# Side chains for a nanobody against an archaeal cob(I)yrinic acid a,c-diamide adenosyltransferase

The target is Cob(I)yrinic acid a,c-diamide adenosyltransferase from Archaea; the sequence shown may be one domain of it.

Target sequence: MTTVHVYTGNGGGKTTAALGVALRSAGWKRKTVFIQFMKGRPTGELKAAKQLAPFLEIKQFGGREFVNLRKPSSADKKRAGKALDYARKALAQKPDLLVLDEANLAAAIGLVGPAEVLALARAAPKKTRIILTGRNAPKEFVAAADFVSEIRDVKRPRAGTKPVKGIEY

Starting nanobody: QVQLVESGGGLVQAGDSLRLSCAASGRTYSIDLMGWFRQAPGKERERVASIRTDDDETDYADSVKGRFTISRDNAKRTLYLQMNTLKPEDTAVYYCAAKDRDYAQYWGQGTQVTVSS

Backbone model:
Amino acid sequence: MTTVHVYTGNGGGKTTAALGVALRSAGWKRKTVFIQFMKGRPTGELKAAKQLAPFLEIKQFGGREFVNLRKPSSADKKRAGKALDYARKALAQKPDLLVLDEANLAAAIGLVGPAEVLALARAAPKKTRIILTGRNAPKEFVAAADFVSEIRDVKRPRAGTKPVKGIEY
Amino acid sequence: QVQLVESGGGLVQAGDSLRLSCAASGRTYSIDLMGWFRQAPGKERERVASIRTDDDETDYADSVKGRFTISRDNAKRTLYLQMNTLKPEDTAVYYCAAKDRDYAQYWGQGTQVTVSS
């Protein structure tokens, strides 16, 4: 199985950490395929990735709707299945990095099976690194990973503090 | 970590209007989507309306378009649902919900809306 990284925990910064690795890879002309589960709206990273083509591809497979974490819809499950299919096709191109953003939570709530994601990692070229991000990483992901990083929510800002576009979103 | 408390429910007649409020407290910094859901007896909880906190983009279920309006007041950290031209089919428990950027979800206790003919 190729080298697998898990970024998990209840704090912000998991996706941003993976984007930082992708940026570094792009700087060395290495190819990253960055697949986003559960995300389906324009973001700053989508715009930035266009400027880094062909070294960074970000593709979203989420809908615009609120995902019910207790009872995900069949449409949510179909979108997650399409994300996995896209990831399998991307691995045939032997990228240097495959990021499955929010795959941890998607697996935790049953949008995809943990075994399906790990089978994708087992089938990956040895040169391809895999990063799985999201809160609530399944035990199977943590056990299979070579690296596990946990971001903790140690301190939050005072009430009334507003997030800044381009920094927090 | 985020607490949501609904108010404004009650018994009204068909054709009446009602305004629901949802007070948000706690660690609301990371909330990027808020919404109203409803659950009628014997039915699944369904989305009624949602609003994004960064640009106030709204979305509505087809069954309430043109009758319901979602809005929020950032200063008061309050979400509203203005319900006009109420129908008996709108009878349900209405829940306030929020999602943070890290996909944690928070739900209120619900407020009953009953619309009699």

Every structure and every change in binding described here is computed; none of it has been measured. Residues are numbered sequentially along each chain, not by an antibody scheme.

## The CDR3 tip, by M38 and L105

The first candidate is Y103H, near the end of CDR3. In the starting design, Y103 hydrogen-bonds to the backbone of the target's M38 and lies against M38, K39, E102 and L105. The Y103H variant's affinity for the target is estimated to be higher than that of the starting design, so H103 is carried forward into the running best. The histidine still rests against M38, E102 and L105, but the hydrogen bond and the K39 contact are gone. The contacts therefore don't explain the gain; at most, they suggest that a smaller, more polar ring is enough here.

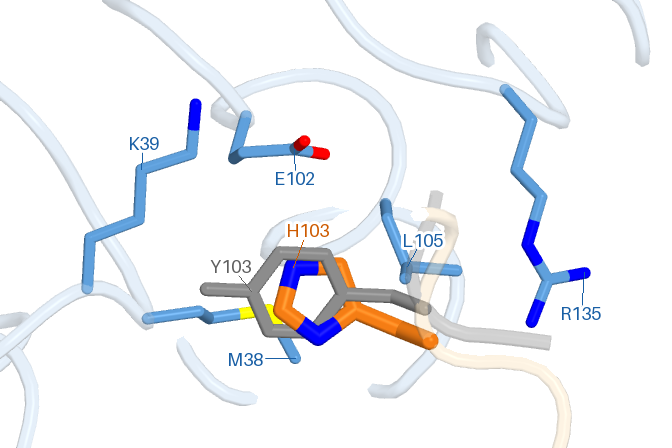
Close-up of Y103H, with the old side chain in gray, the new one in orange and the target's M38, K39, E102, L105 and R135 in blue. In every panel, a dashed line is a polar contact in that particular model; the text counts only contacts that most of the models share.

## CDR2 at Y169, CDR1 at F66 and P163

Next is D54R in CDR2, which swaps an acid for a base. D54 sits against the target's Y169. Following D54R, the target is predicted to be bound far worse than by the running best, and D54 stays. R54 keeps the Y169 contact and adds hydrogen bonds, one to the backbone of P42 and one from its own backbone to Y169. Elsewhere, the binder's D59 gains a salt bridge with R64, while D102 loses its salt bridge with R135. A likely reason is charge: the substitution puts a positive side chain in a neighborhood that already holds the target's R41.

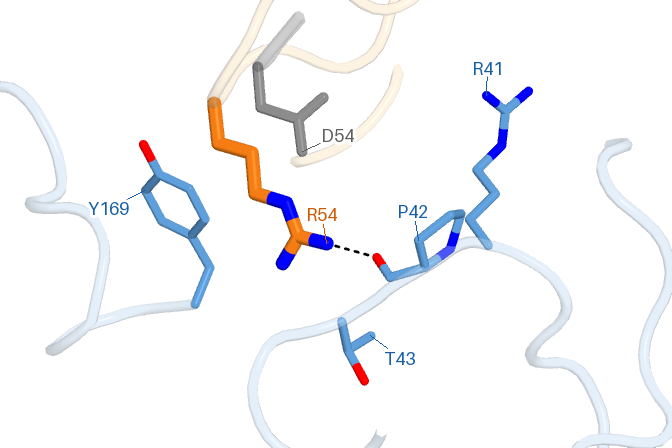
Close-up of D54R with the target's R41, P42, T43 and Y169.

The L33F candidate enlarges a greasy CDR1 residue. L33 lies against the target's E65 and F66. Flag on L33F: possible affinity loss, by prediction, and the running best is unchanged. F33 still meets F66 but no longer E65. Two neighbors also lose out: Y29 lets go of E168, and S50 drops its hydrogen bond to E65. The bulkier ring probably disturbs its surroundings more than it gains from F66.

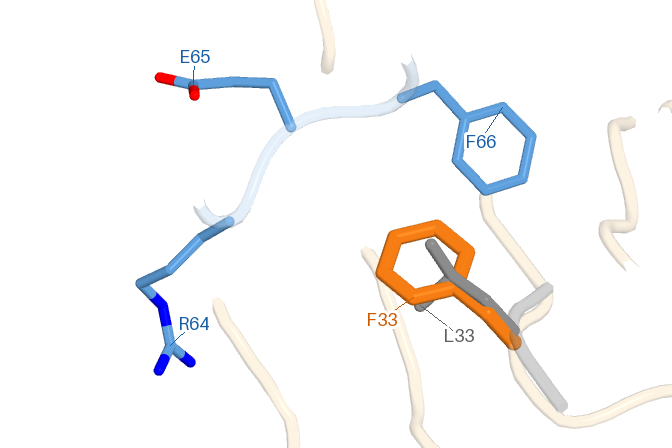
Close-up of L33F with the target's R64, E65 and F66.

Back at position 54, D54S replaces the acid with a small, neutral, polar side chain. The starting point is the same: D54 against Y169. The D54S variant's affinity for the target is estimated to be lower than that of the running best, so the aspartate remains. S54 still touches Y169, and there are new hydrogen bonds from S50 to R41 and from R52 to the backbone of P42, plus a D59 salt bridge with R64. Against that, D102 loses its salt bridge with R135, and contacts from L33 to E65 and from R101 to P163 disappear. The missing negative charge is a plausible cost.

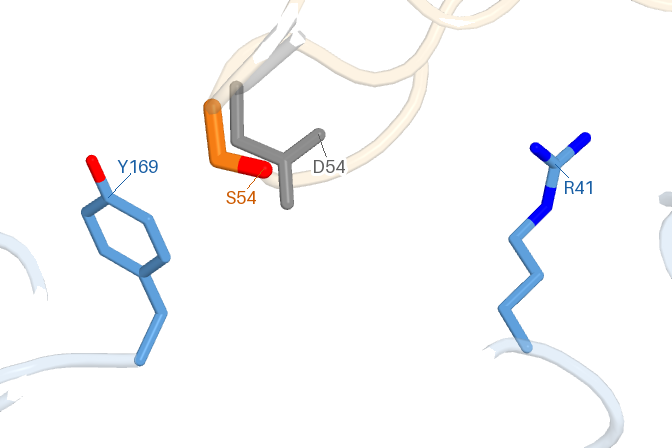
Close-up of D54S with the target's R41 and Y169.

Y29D changes a large aromatic residue in CDR1 to a short acid. Y29 spreads over the target's P157, T161, K162, P163 and E168, and also hydrogen-bonds to E168. Following Y29D, the target is predicted to be bound worse than by the running best, and Y29 is kept. D29 has only marginal contact with T161 and P163, and R101 loses its contact with P163. Besides the lost surface, a negative charge is probably a poor match for the neighborhood of E168.

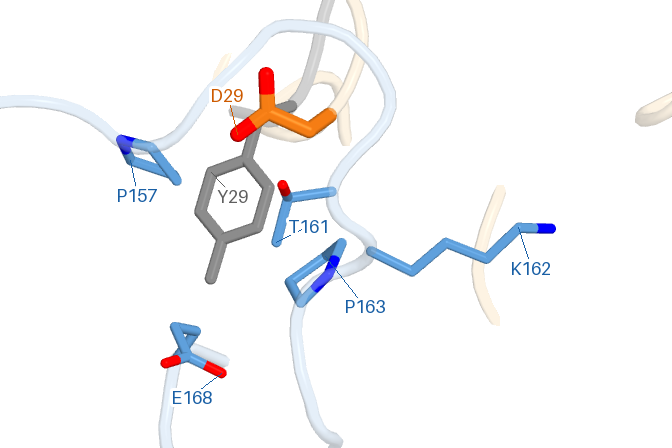
Close-up of Y29D with the target's P157, T161, K162, P163 and E168.

## CDR3 at K14 and R135, and the outer loops again

D102M removes a charge from CDR3. D102 forms salt bridges with the target's K14 and R135, and its backbone hydrogen-bonds to R135; the target's E102 is a like charge close by. Flag on D102M: possible large affinity loss, by prediction, so D102 stays. M102 touches G11 and keeps the backbone hydrogen bond, but both salt bridges vanish. Methionine is uncharged and cannot replace them, which is the likely reason.

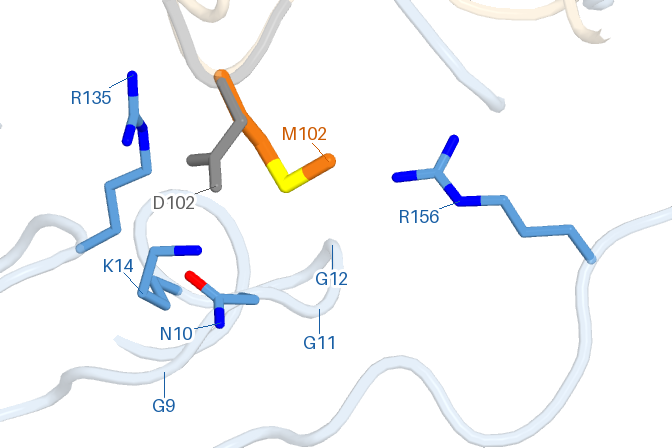
Close-up of D102M with the target's G9, N10, G11, G12, K14, R135 and R156.

D54N is the mildest change of shape at position 54: nearly the same size, without the charge. The contact at stake is again Y169. The D54N variant's affinity for the target is estimated to be lower than that of the running best, which carries on with D54. N54 keeps its place against Y169, and R101 even gains a hydrogen bond to the backbone of E168, while L33 loses E65. With size almost constant, the lost negative charge is the natural suspect.

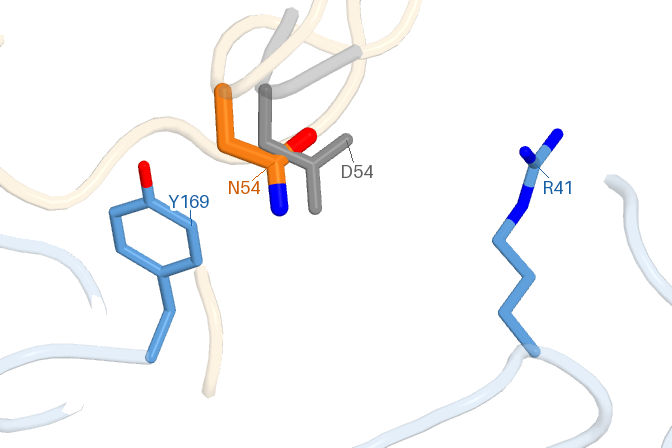
Close-up of D54N with the target's R41 and Y169.

Y29T tries a small, neutral side chain where the tyrosine covers P157, T161, K162, P163 and E168. Following Y29T, the target is predicted to be bound about as well as by the running best, so the substitution is not adopted. T29 touches only T161 and P163, and the hydrogen bond to E168 is gone. Much of the tyrosine's contact thus appears dispensable. That makes the acid itself, more than the lost size, the likelier problem with Y29D.

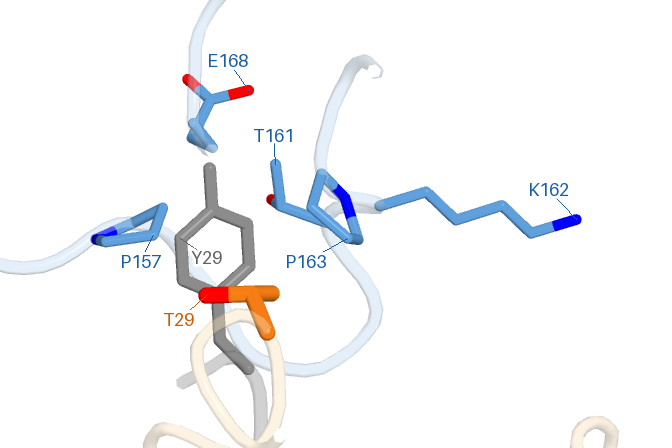
Close-up of Y29T with the target's P157, T161, K162, P163 and E168.

## CDR3 along F66, V67 and L69

Q105F puts an aromatic ring at the far end of CDR3. Q105 hydrogen-bonds to the backbone of the target's V67 and rests on L69. Flag on Q105F: possible affinity loss, by prediction, and Q105 remains. F105 gains greasy contact, touching F66, V67 and L69, but phenylalanine's side chain cannot make the hydrogen bond. S50 also loses its hydrogen bond to E65, and L33 its contact there. The extra surface apparently doesn't repay the lost polar contacts.

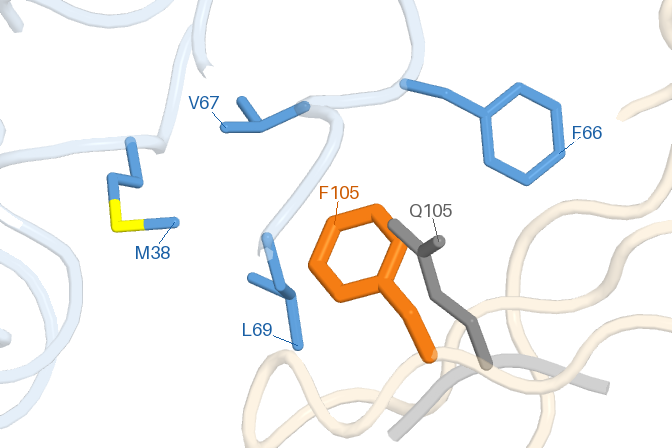
Close-up of Q105F with the target's M38, F66, V67 and L69.

D102L returns to the acid that bridges K14 and R135, this time with a branched, greasy replacement. The D102L variant's affinity for the target is estimated to be far lower than that of the running best, and D102 stays put. The model gives no placement reliable enough to read new contacts from. As with methionine, the likely trouble is an uncharged side chain facing two positive ones.

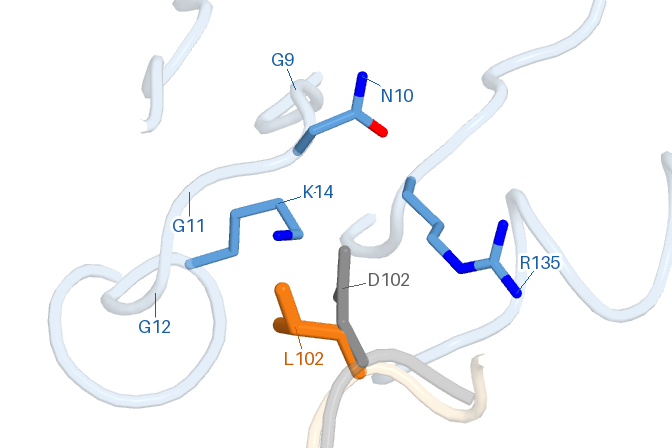
Close-up of D102L with the target's G9, N10, G11, G12, K14 and R135.

D54A cuts the CDR2 residue beside Y169 down to a methyl group. Following D54A, the target is predicted to be bound worse than by the running best, and nothing is carried forward. A54 still reaches Y169, and the shifts nearby resemble those with serine: S50 bonds to R41, R52 to the backbone of P42, and D59 to R64, while L33 loses E65 and R101 loses P163. Since Y169 is still touched, the missing charge again looks more telling than the missing contact.

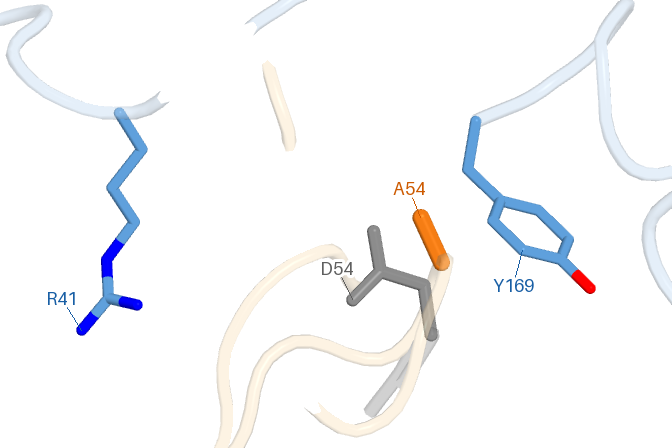
Close-up of D54A with the target's R41 and Y169.

A97W places the largest side chain on a small CDR3 residue that lies against F66. Flag on A97W: possible large affinity loss, by prediction, so the alanine is retained. The predicted pose is too uncertain to list contacts. Sheer bulk is the probable reason, since tryptophan needs far more room than alanine.

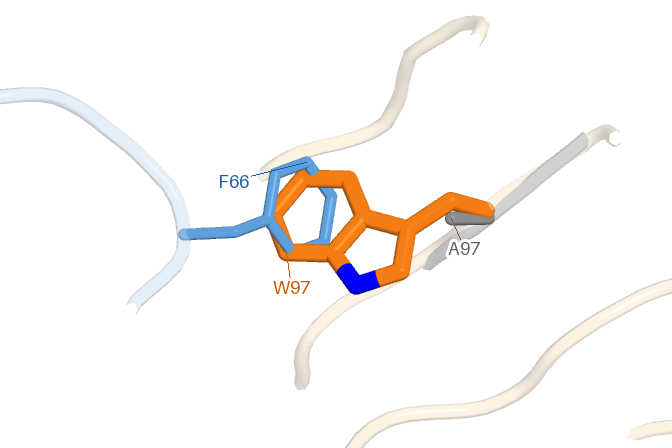
Close-up of A97W, with the variant laid onto the earlier design's pose, and the target's F66.

Q105W tests a still larger aromatic ring where Q105 bonds to the backbone of V67 and touches L69. The Q105W variant's affinity for the target is estimated to be far lower than that of the running best, which keeps its glutamine. No trustworthy arrangement emerges from the model, so the cause can't be read directly. Size is a fair guess, given that the smaller phenylalanine costs less.

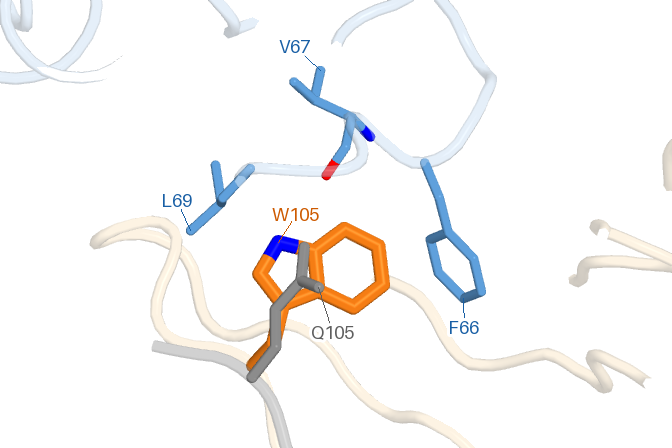
Close-up of Q105W with the target's F66, V67 and L69.

## The loop edges

S30T adds one methyl group in CDR1, at a serine that only just reaches the target's R156. Following S30T, the target is predicted to be bound about as well as by the running best, and S30 stays. T30 now touches P163, while neighboring Y29 gives up P163 and E168. One contact seems to be traded for others, with little net effect.

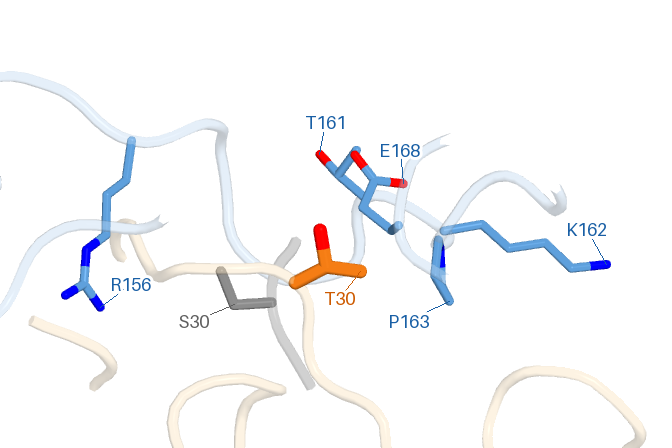
Close-up of S30T with the target's R156, T161, K162, P163 and E168.

D54F offers an aromatic ring to Y169 in place of the acid. Flag on D54F: possible affinity loss, by prediction, and D54 holds its position. F54 makes more contact than aspartate did, reaching R41, P42 and Y169, but R47 and S50 both lose contacts with E65. Added surface does not make up for the change, which again fits a useful negative charge.

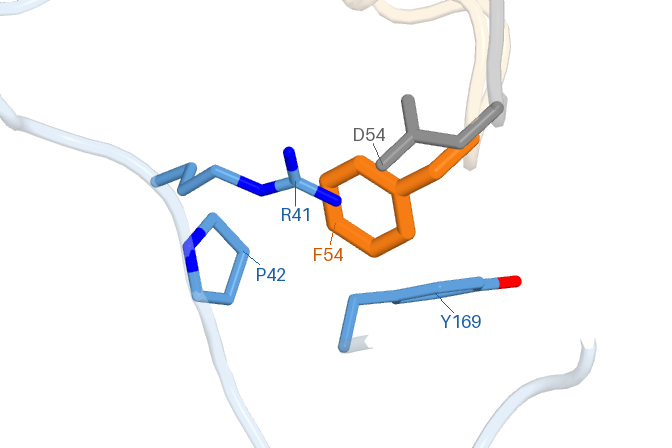
Close-up of D54F with the target's R41, P42 and Y169.

A104W enlarges a CDR3 alanine that has only slight contact with R135. The A104W variant's affinity for the target is estimated to be far lower than that of the running best, so A104 is kept. The pose is not dependable, and the contacts offer no explanation. Crowding by the big side chain is the simplest inference.

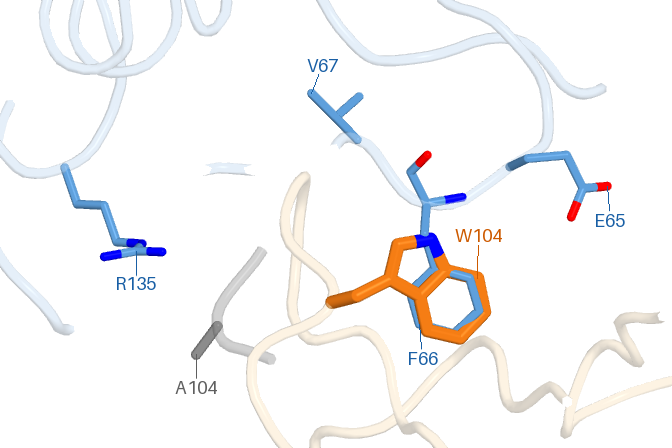
Close-up of A104W, with the variant laid onto the earlier design's pose, and the target's E65, F66, V67 and R135.

D102P swaps the K14- and R135-bridging acid for a rigid, uncharged residue. Following D102P, the target is predicted to be bound far worse than by the running best, and D102 remains. No new contacts can be read with confidence. Loss of charge is the reason that would also fit methionine and leucine; proline's stiffness may add to it.

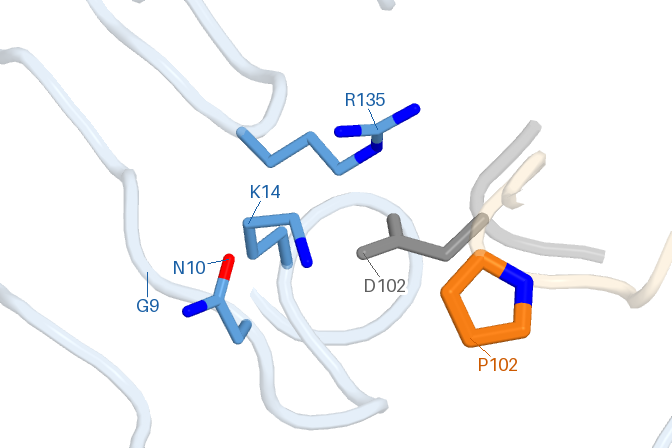
Close-up of D102P, with the variant laid onto the earlier design's pose, and the target's G9, N10, K14 and R135.

## CDR2 beside R41

R52H changes a CDR2 arginine that lies against the target's R41, like charge beside like charge. Flag on R52H: possible large affinity gain, by prediction, and H52 joins H103 in the running best. H52 still touches R41 but now hydrogen-bonds to it, and also to the backbone of R64. Y29 loses T161, K162 and its hydrogen bond to E168. Relief of the clash between two arginines is the likely reason.

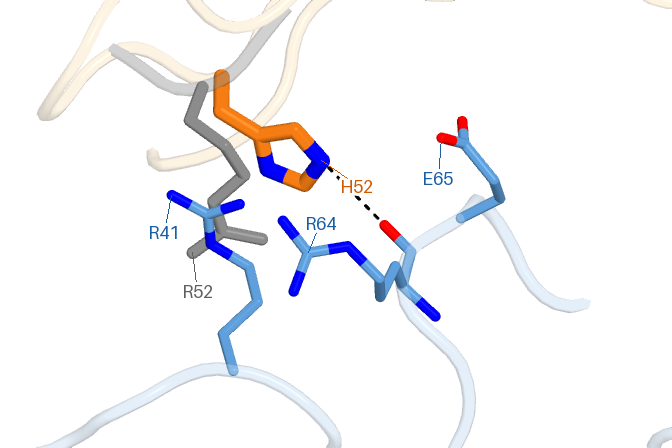
Close-up of R52H with the target's R41, R64 and E65.

The overall best is therefore the starting design with Y103H + R52H, predicted to bind far better than the start.

Final nanobody: QVQLVESGGGLVQAGDSLRLSCAASGRTYSIDLMGWFRQAPGKERERVASIHTDDDETDYADSVKGRFTISRDNAKRTLYLQMNTLKPEDTAVYYCAAKDRDHAQYWGQGTQVTVSS

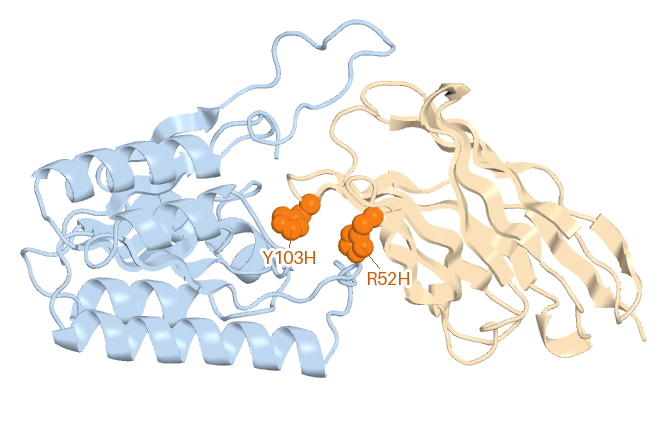
The whole final complex, with the target in pale blue, the binder in pale orange and the side chains that differ from the start as orange spheres.

## What this target wants from a binder

The predictions favor acids facing the target's basic residues. D102 is the clearest case: methionine, leucine and proline all cost a great deal. In the final model it bridges K14, with its backbone still bonded to R135. D54 also favors a negative charge: serine, asparagine, alanine and phenylalanine all do worse, and arginine far worse, though all five keep the Y169 contact. In the final model D54 pairs with R41.

At position 52, beside R41, the predictions favor a histidine that can hydrogen-bond over an arginine that repels. Only that one replacement is tried, so the preference may not be unique to histidine. H103 is favored over tyrosine, for reasons the contacts leave open.

Along F66, V67 and L69, the advice is to keep A97 small and Q105 polar, and to leave L33 as leucine; larger aromatics do worse at all three. A104 also looks unsuited to tryptophan. CDR1 is more forgiving: threonine is tolerated at 29 and at 30, but an acid at 29, near E168, is best avoided.

Taken together, the predictions favor matching charge and keeping polar bonds over adding greasy surface.